# Fitting a nanobody to a RimJ/RimL-family N-acetyltransferase

How can a binder settle on a surface where acids, bases and greasy side chains lie close together? A charge that attracts one neighbour may repel the next, and covering a polar group costs it its water. This site, on a RimJ/RimL-family protein N-acetyltransferase from Nonomuraea, poses that problem to a nanobody.

Target: MSTRRLELRPAGLSDLGVLVQHWNDPQVRRYLFDDREVSPKLAETLLRDSEADFARHGYGLWKVVKDDVLIGVCGLRRRGEERVEILYSLDPGHWGAGLAAEAAEAVLGAGRRARLTEVLIETDDGNLASHRLADRLGAVFEGAADGRRRYTLTL

Starting nanobody: QVQLVESGGGLVQAGGSLRLSCAASGFTSRINLMGWYRQAPGKEREFVAAIITVIGETYYADSVKGRFTISRDNAKNTVYLQMNSLKPEDTAVYYCAVNPELFRRMRPDNIYWGQGTQVTVSS

All structures and outcomes here are computed predictions, not measurements. Numbering runs sequentially along each chain, without an antibody scheme. Every replacement is in the nanobody, and each design is built from and compared with the incumbent, the best so far.

## 1. M106->F

What does an aromatic ring do in place of this CDR3 methionine?

Prediction: The design outperforms the start in silico and becomes the incumbent. M106 only grazes the target's D34, whereas F106 lies against D34 and R36 and forms a backbone hydrogen bond with D34. The binder's T28 also gains a backbone hydrogen bond with the target's E81. A broad, rigid ring probably covers the D34 loop better than a flexible chain.

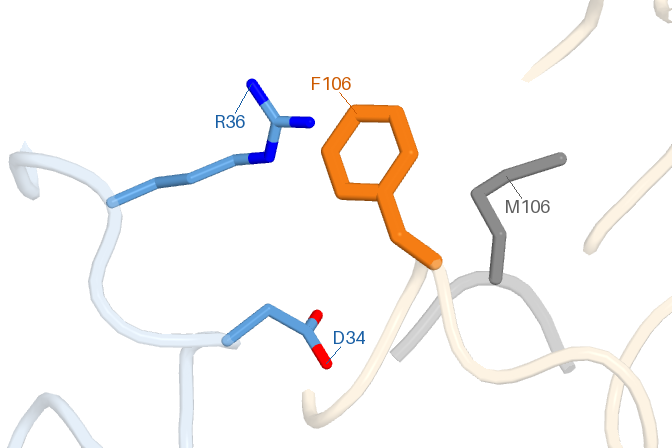
M106->F beside target D34 and R36, with the old side chain gray, the new one orange and target residues blue. Only one of the repeated predictions is pictured each time, with dashes for its possible hydrogen bonds; the text goes by what most predictions agree on, which may be fewer bonds.

## 2. S29->H, F103->M, R107->E

How do replacements in CDR1 and CDR3 fare together?

Prediction: Binding becomes far less likely, by the model, which cannot place the nanobody reliably. In the incumbent, S29 hydrogen-bonds to the target's E81, R107 rests against its R148 despite their shared charge, and F103 nestles among its L32, F33, L46, R77 and L87. Losing the ring from that largely greasy pocket is a plausible cause, though the other replacements may contribute.

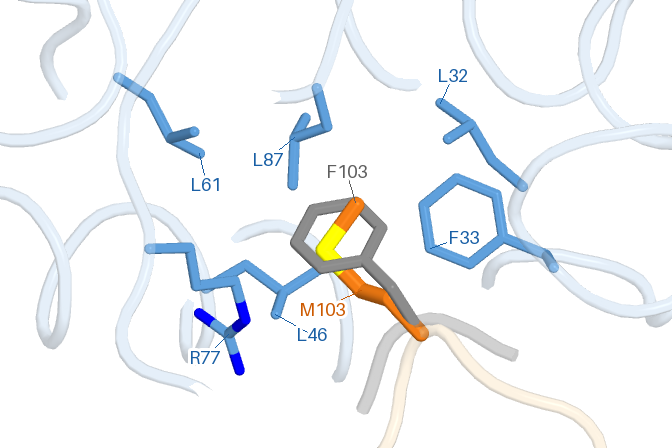
F103->M among target L32, F33, L46, L61, R77 and L87.

## 3. R30->T, I55->L, Y112->R

What follows from altering a residue in each CDR?

Prediction: The design underperforms badly in silico and has no dependable placement. Threonine cannot keep R30's salt bridge to the target's D49. Leucine reshapes a side chain that leans on the target's K41 and L42, and arginine adds charge where Y112 skims its G80 and E81. The effects cannot be separated.

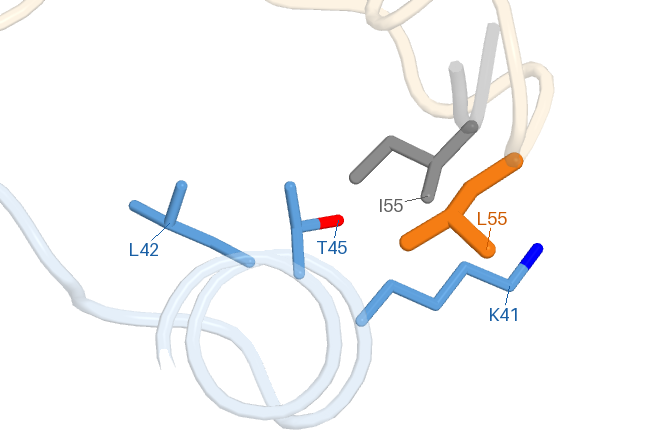
I55->L near target K41, L42 and T45.

## 4. N110->A

What happens when this CDR3 asparagine is trimmed to a methyl group?

Prediction: This single replacement leaves the nanobody much less likely to bind, by the model, with its position uncertain. N110 hydrogen-bonds to the target's R79, which alanine's side chain cannot do. Position 110 appears to need a group able to engage the nearby arginine.

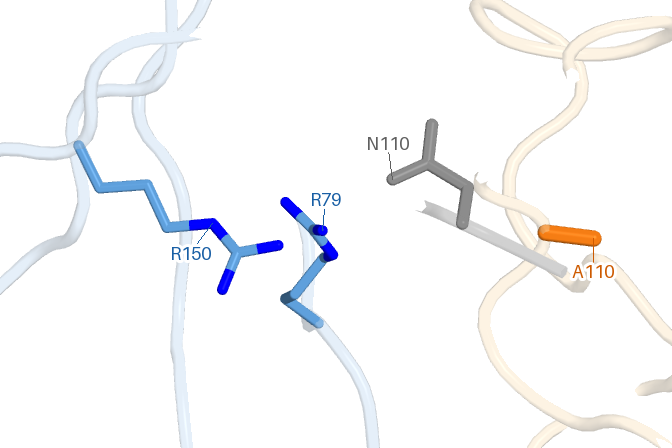
N110->A near target R79 and R150.

## 5. F27->R, R104->D, D109->Y

How does the interface respond to redistributed charges?

Prediction: In silico the design falls far below the incumbent, and no convincing complex emerges. F27 had rested on the target's E81, and D109 had paired with its R150. R104 had formed salt bridges to the target's E85 and E122, despite lying near R79 and R148. An aspartate there would face those glutamates with their own charge, a reasonable but unisolated explanation.

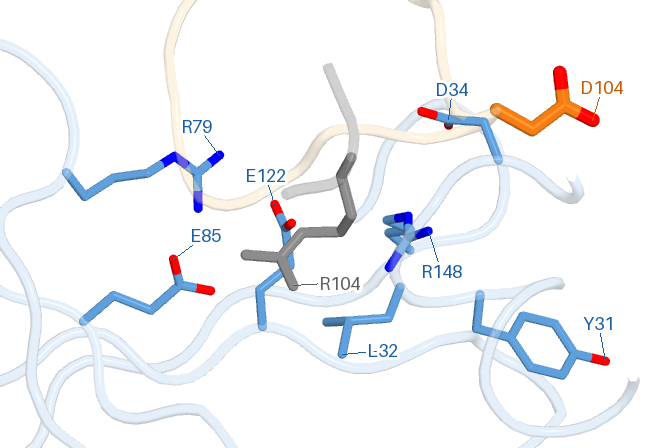
R104->D, overlaid on the earlier design's pose, with target Y31, L32, D34, R79, E85, E122 and R148.

## 6. D109->S

What does a small neutral side chain do at this CDR3 position?

Prediction: The design is about as likely to bind as the incumbent, by the model, and is not kept. D109 pairs with the target's R150 but sits near the acids E122 and D146. Serine gives up both attraction and repulsion and hydrogen-bonds to D146, apparently an even exchange.

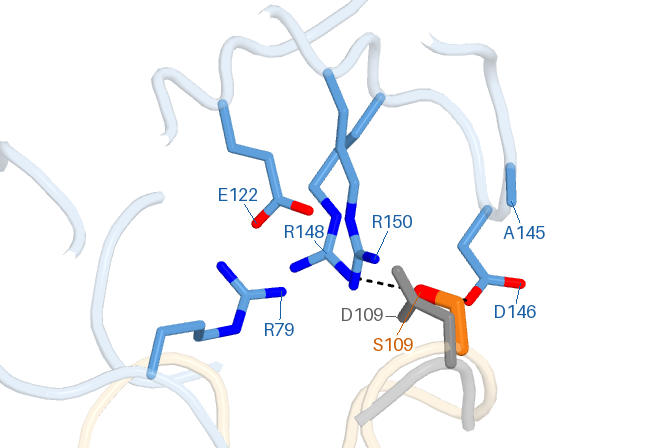
D109->S with target R79, E122, A145, D146, R148 and R150.

## 7. I31->S, E101->T, N110->Y

What comes of introducing hydroxyl-bearing side chains in CDR1 and CDR3?

Prediction: The design outperforms the incumbent in silico, and all three replacements carry forward. I31 had no lasting contact, while S31 hydrogen-bonds to the target's D49, against which the binder's R30 now also rests. T101 stays against the target's R79 but loses glutamate's salt bridge to R77 and hydrogen bond to the G80 backbone.

Y110 trades asparagine's hydrogen bond to R79 for one to R150 and spreads across the target's R79, R83 and L120. Tyrosine suits such a patch, offering a flat face and a polar tip, though the credit belongs to the set.

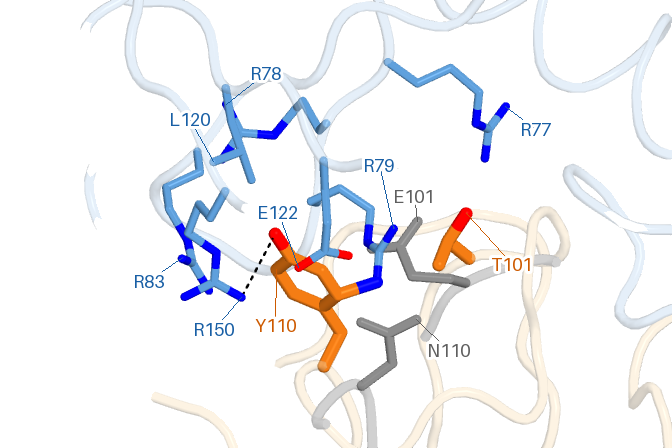
N110->Y and E101->T with target R77, R78, R79, R83, L120, E122 and R150.

## 8. S31->F, V54->T, Y112->F

What if hydroxyl groups leave two positions and appear at another?

Prediction: By the model, binding is much less likely. F31 lies against the target's T45 and D49 but loses serine's hydrogen bond. T54 only brushes T45, where valine sat snugly. F112 keeps tyrosine's contact with the target's G80 but not its hydrogen bond to the E81 backbone. The binder's R30 also comes near the like-charged target R56. These costs may add up.

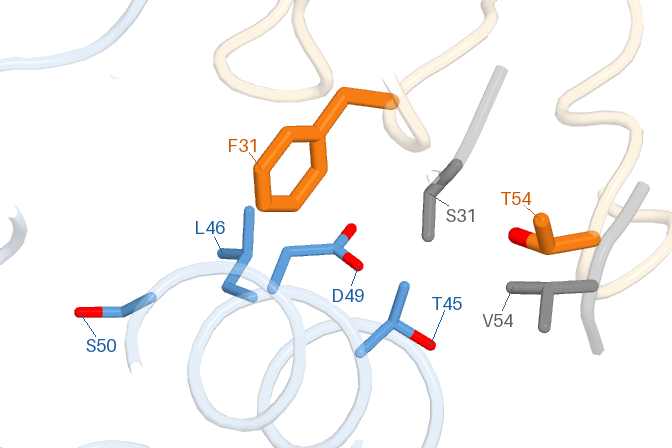
S31->F and V54->T with target T45, L46, D49 and S50.

## 9. D109->E

Does the length of this acid matter?

Prediction: The design performs about equally in silico, so D109 stays. Glutamate shifts the salt bridge from the target's R150 to R148, which it also leans on, and remains near E122. One arginine partner seems to serve about as well as the other.

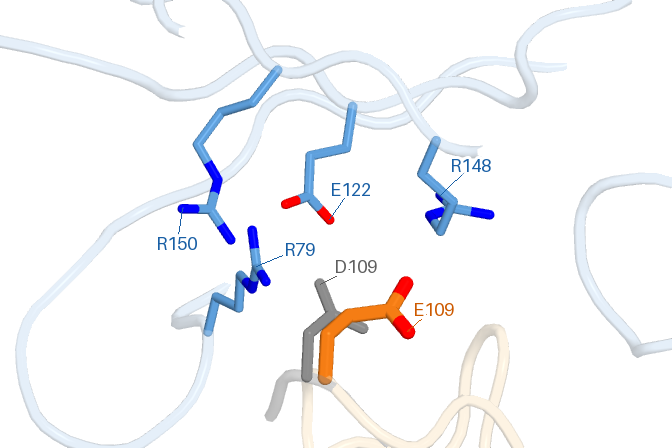
D109->E with target R79, E122, R148 and R150.

## 10. I52->L, T101->Q, Y110->A

How does a CDR2 isomer swap combine with resized CDR3 side chains?

Prediction: The design underperforms by a wide margin in silico. Either residue at 52 hardly reaches the target's L42. Q101 stays against R79 and adds hydrogen bonds to R77 and the R78 backbone, but A110 retains only a faint touch of R79 from tyrosine's broad contact. The binder's V2 loses the target's E81, and D109 loses R150. Given design 4, alanine at 110 is the leading suspect.

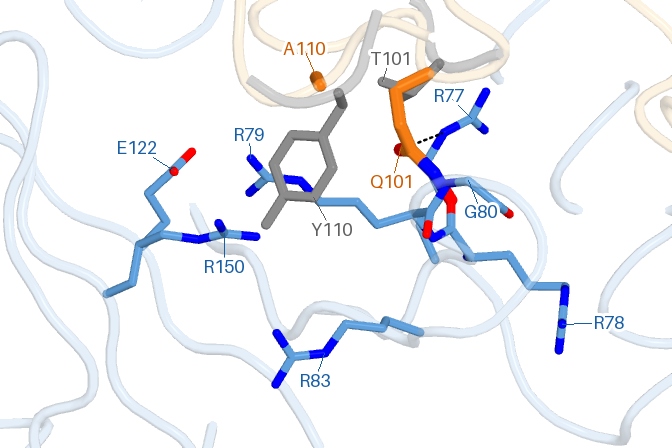
T101->Q and Y110->A with target R77, R78, R79, G80, R83, E122 and R150.

## 11. T28->D, I52->E, R107->F

What do added acids and an arginine-to-ring swap bring?

Prediction: The nanobody is far less likely to bind, by the model, and finds no trustworthy position. T28 had hydrogen-bonded to the target's E81, which aspartate could repel. E52 puts charge near the target's greasy L42, and F107 replaces the arginine lying against its R148. Any of these could be responsible.

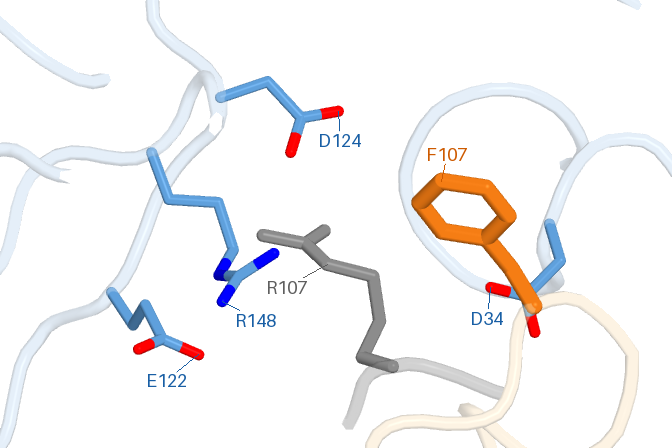
R107->F, overlaid on the earlier design's pose, with target D34, E122, D124 and R148.

## 12. F106->L, D109->S, Y110->N

How does CDR3 fare with smaller side chains at these positions?

Prediction: The design underperforms in silico. L106 and N110 hold no persistent contacts, giving up the rings' hold on the target's D34 loop and R79 patch. S109 rests against D146 instead of pairing with R150. The binder's R104 gains contact with R148, but V2, T101 and Y112 lose contacts around the target's R79 and E81. Since D109->S alone changes little, the missing rings probably matter more.

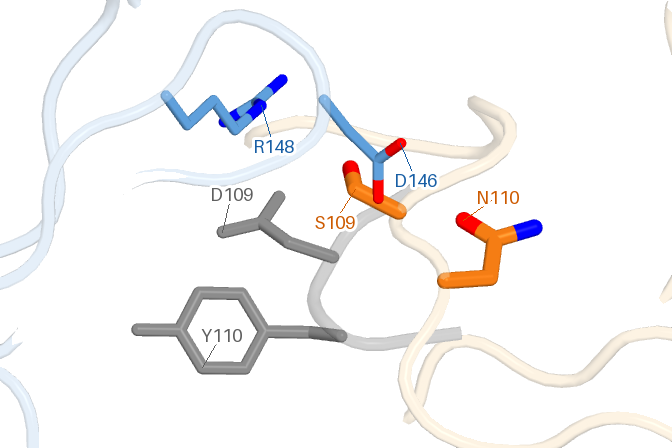
Y110->N and D109->S near target D146 and R148, with the old binder overlaid on the new pose.

## 13. R105->A, P108->Q, I111->M

What about CDR3 side chains with little direct part in the interface?

Prediction: This design is more likely to bind, by the model, and takes over as the incumbent. A105 keeps arginine's backbone hydrogen bond to the target's D34, while positions 108 and 111 make no sustained contact before or after. The contacts do not explain the gain; altered loop shape or flexibility is one possibility.

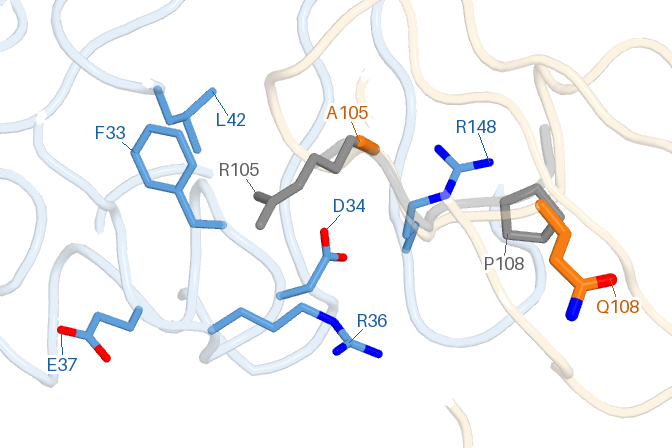
R105->A and P108->Q with target F33, D34, R36, E37, L42 and R148.

## 14. R30->S, D109->S, Y110->D

What if the CDR3 acid moves one position along while a CDR1 arginine shrinks?

Prediction: In silico the design roughly matches the incumbent, which stays. S30 loses arginine's salt bridge to the target's D49, and S109 exchanges R150 for hydrogen bonds to D146. D110 gives up tyrosine's broad contact but forms salt bridges to the target's R79 and R150, though near E122. Charge pairing may stand in for the ring, or gains and losses may cancel.

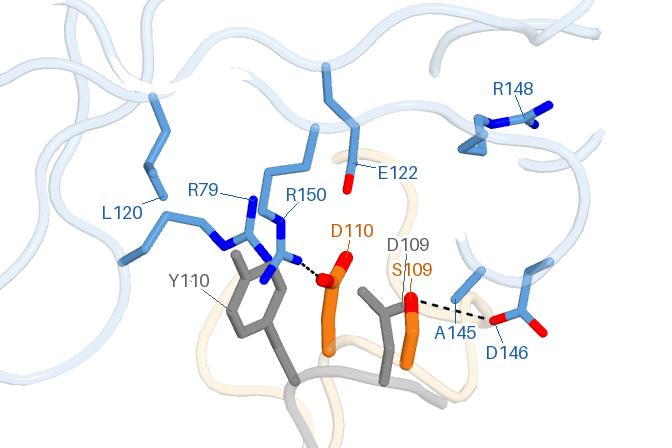
Y110->D and D109->S with target R79, L120, E122, A145, D146, R148 and R150.

## 15. F103->N

What does a small amide do in place of this CDR3 ring?

Prediction: The design underperforms severely in silico, with no reliable complex. F103 fills the pocket lined by the target's L32, F33, L46, L61, R77 and L87. Asparagine would probably leave a void and bring a polar group among greasy walls. This lone replacement supports the suspicion raised in design 2.

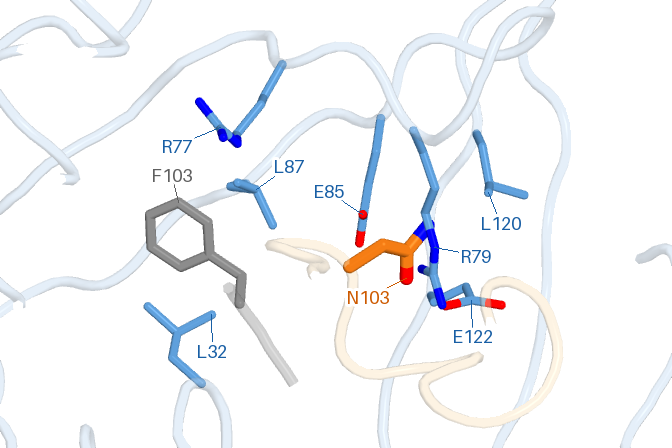
F103->N, overlaid on the earlier design's pose, with target L32, R77, R79, E85, L87, L120 and E122.

## The resulting nanobody

Design 13 is the best overall, carrying I31->S, E101->T, R105->A, M106->F, P108->Q, N110->Y and I111->M. It far outperforms the start in silico, with a confidently modelled interface.

Final nanobody: QVQLVESGGGLVQAGGSLRLSCAASGFTSRSNLMGWYRQAPGKEREFVAAIITVIGETYYADSVKGRFTISRDNAKNTVYLQMNSLKPEDTAVYYCAVNPTLFRAFRQDYMYWGQGTQVTVSS

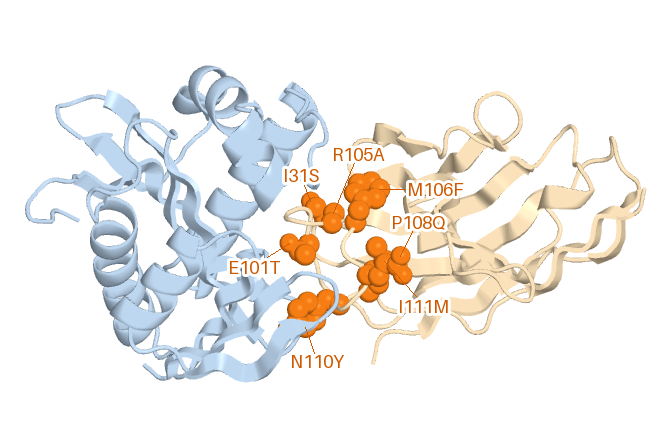
The final complex, with the target pale blue, the binder pale orange and side chains that differ from the start as orange spheres.

## What does this target want from a binder?

The predictions favor an interface carried by CDR3. Position 103 wants a large hydrophobic ring in the target's leucine-lined pocket, with the binder's L102 covering L42 and L46 alongside. Phenylalanine at 106 suits the target's D34 and R36. Position 110 needs to engage the target's R79 and R150, with tyrosine or perhaps aspartate. Arginine at 104 pairs with the target's E85 and at 107 with D124, although neither is tested alone.

At the edges, the predictions are compatible with hydroxyls at 28 and 31 for the target's E81 and D49, and a hydrophobe at 55 against K41. Position 109 accepts aspartate, glutamate or serine, and 105 needs no long side chain.

The clearest things to avoid are asparagine at 103 and alanine at 110. Acids at 28, 52, 104 or 107 and a ring at 31 also look unfavorable, but only on the evidence of combined replacements.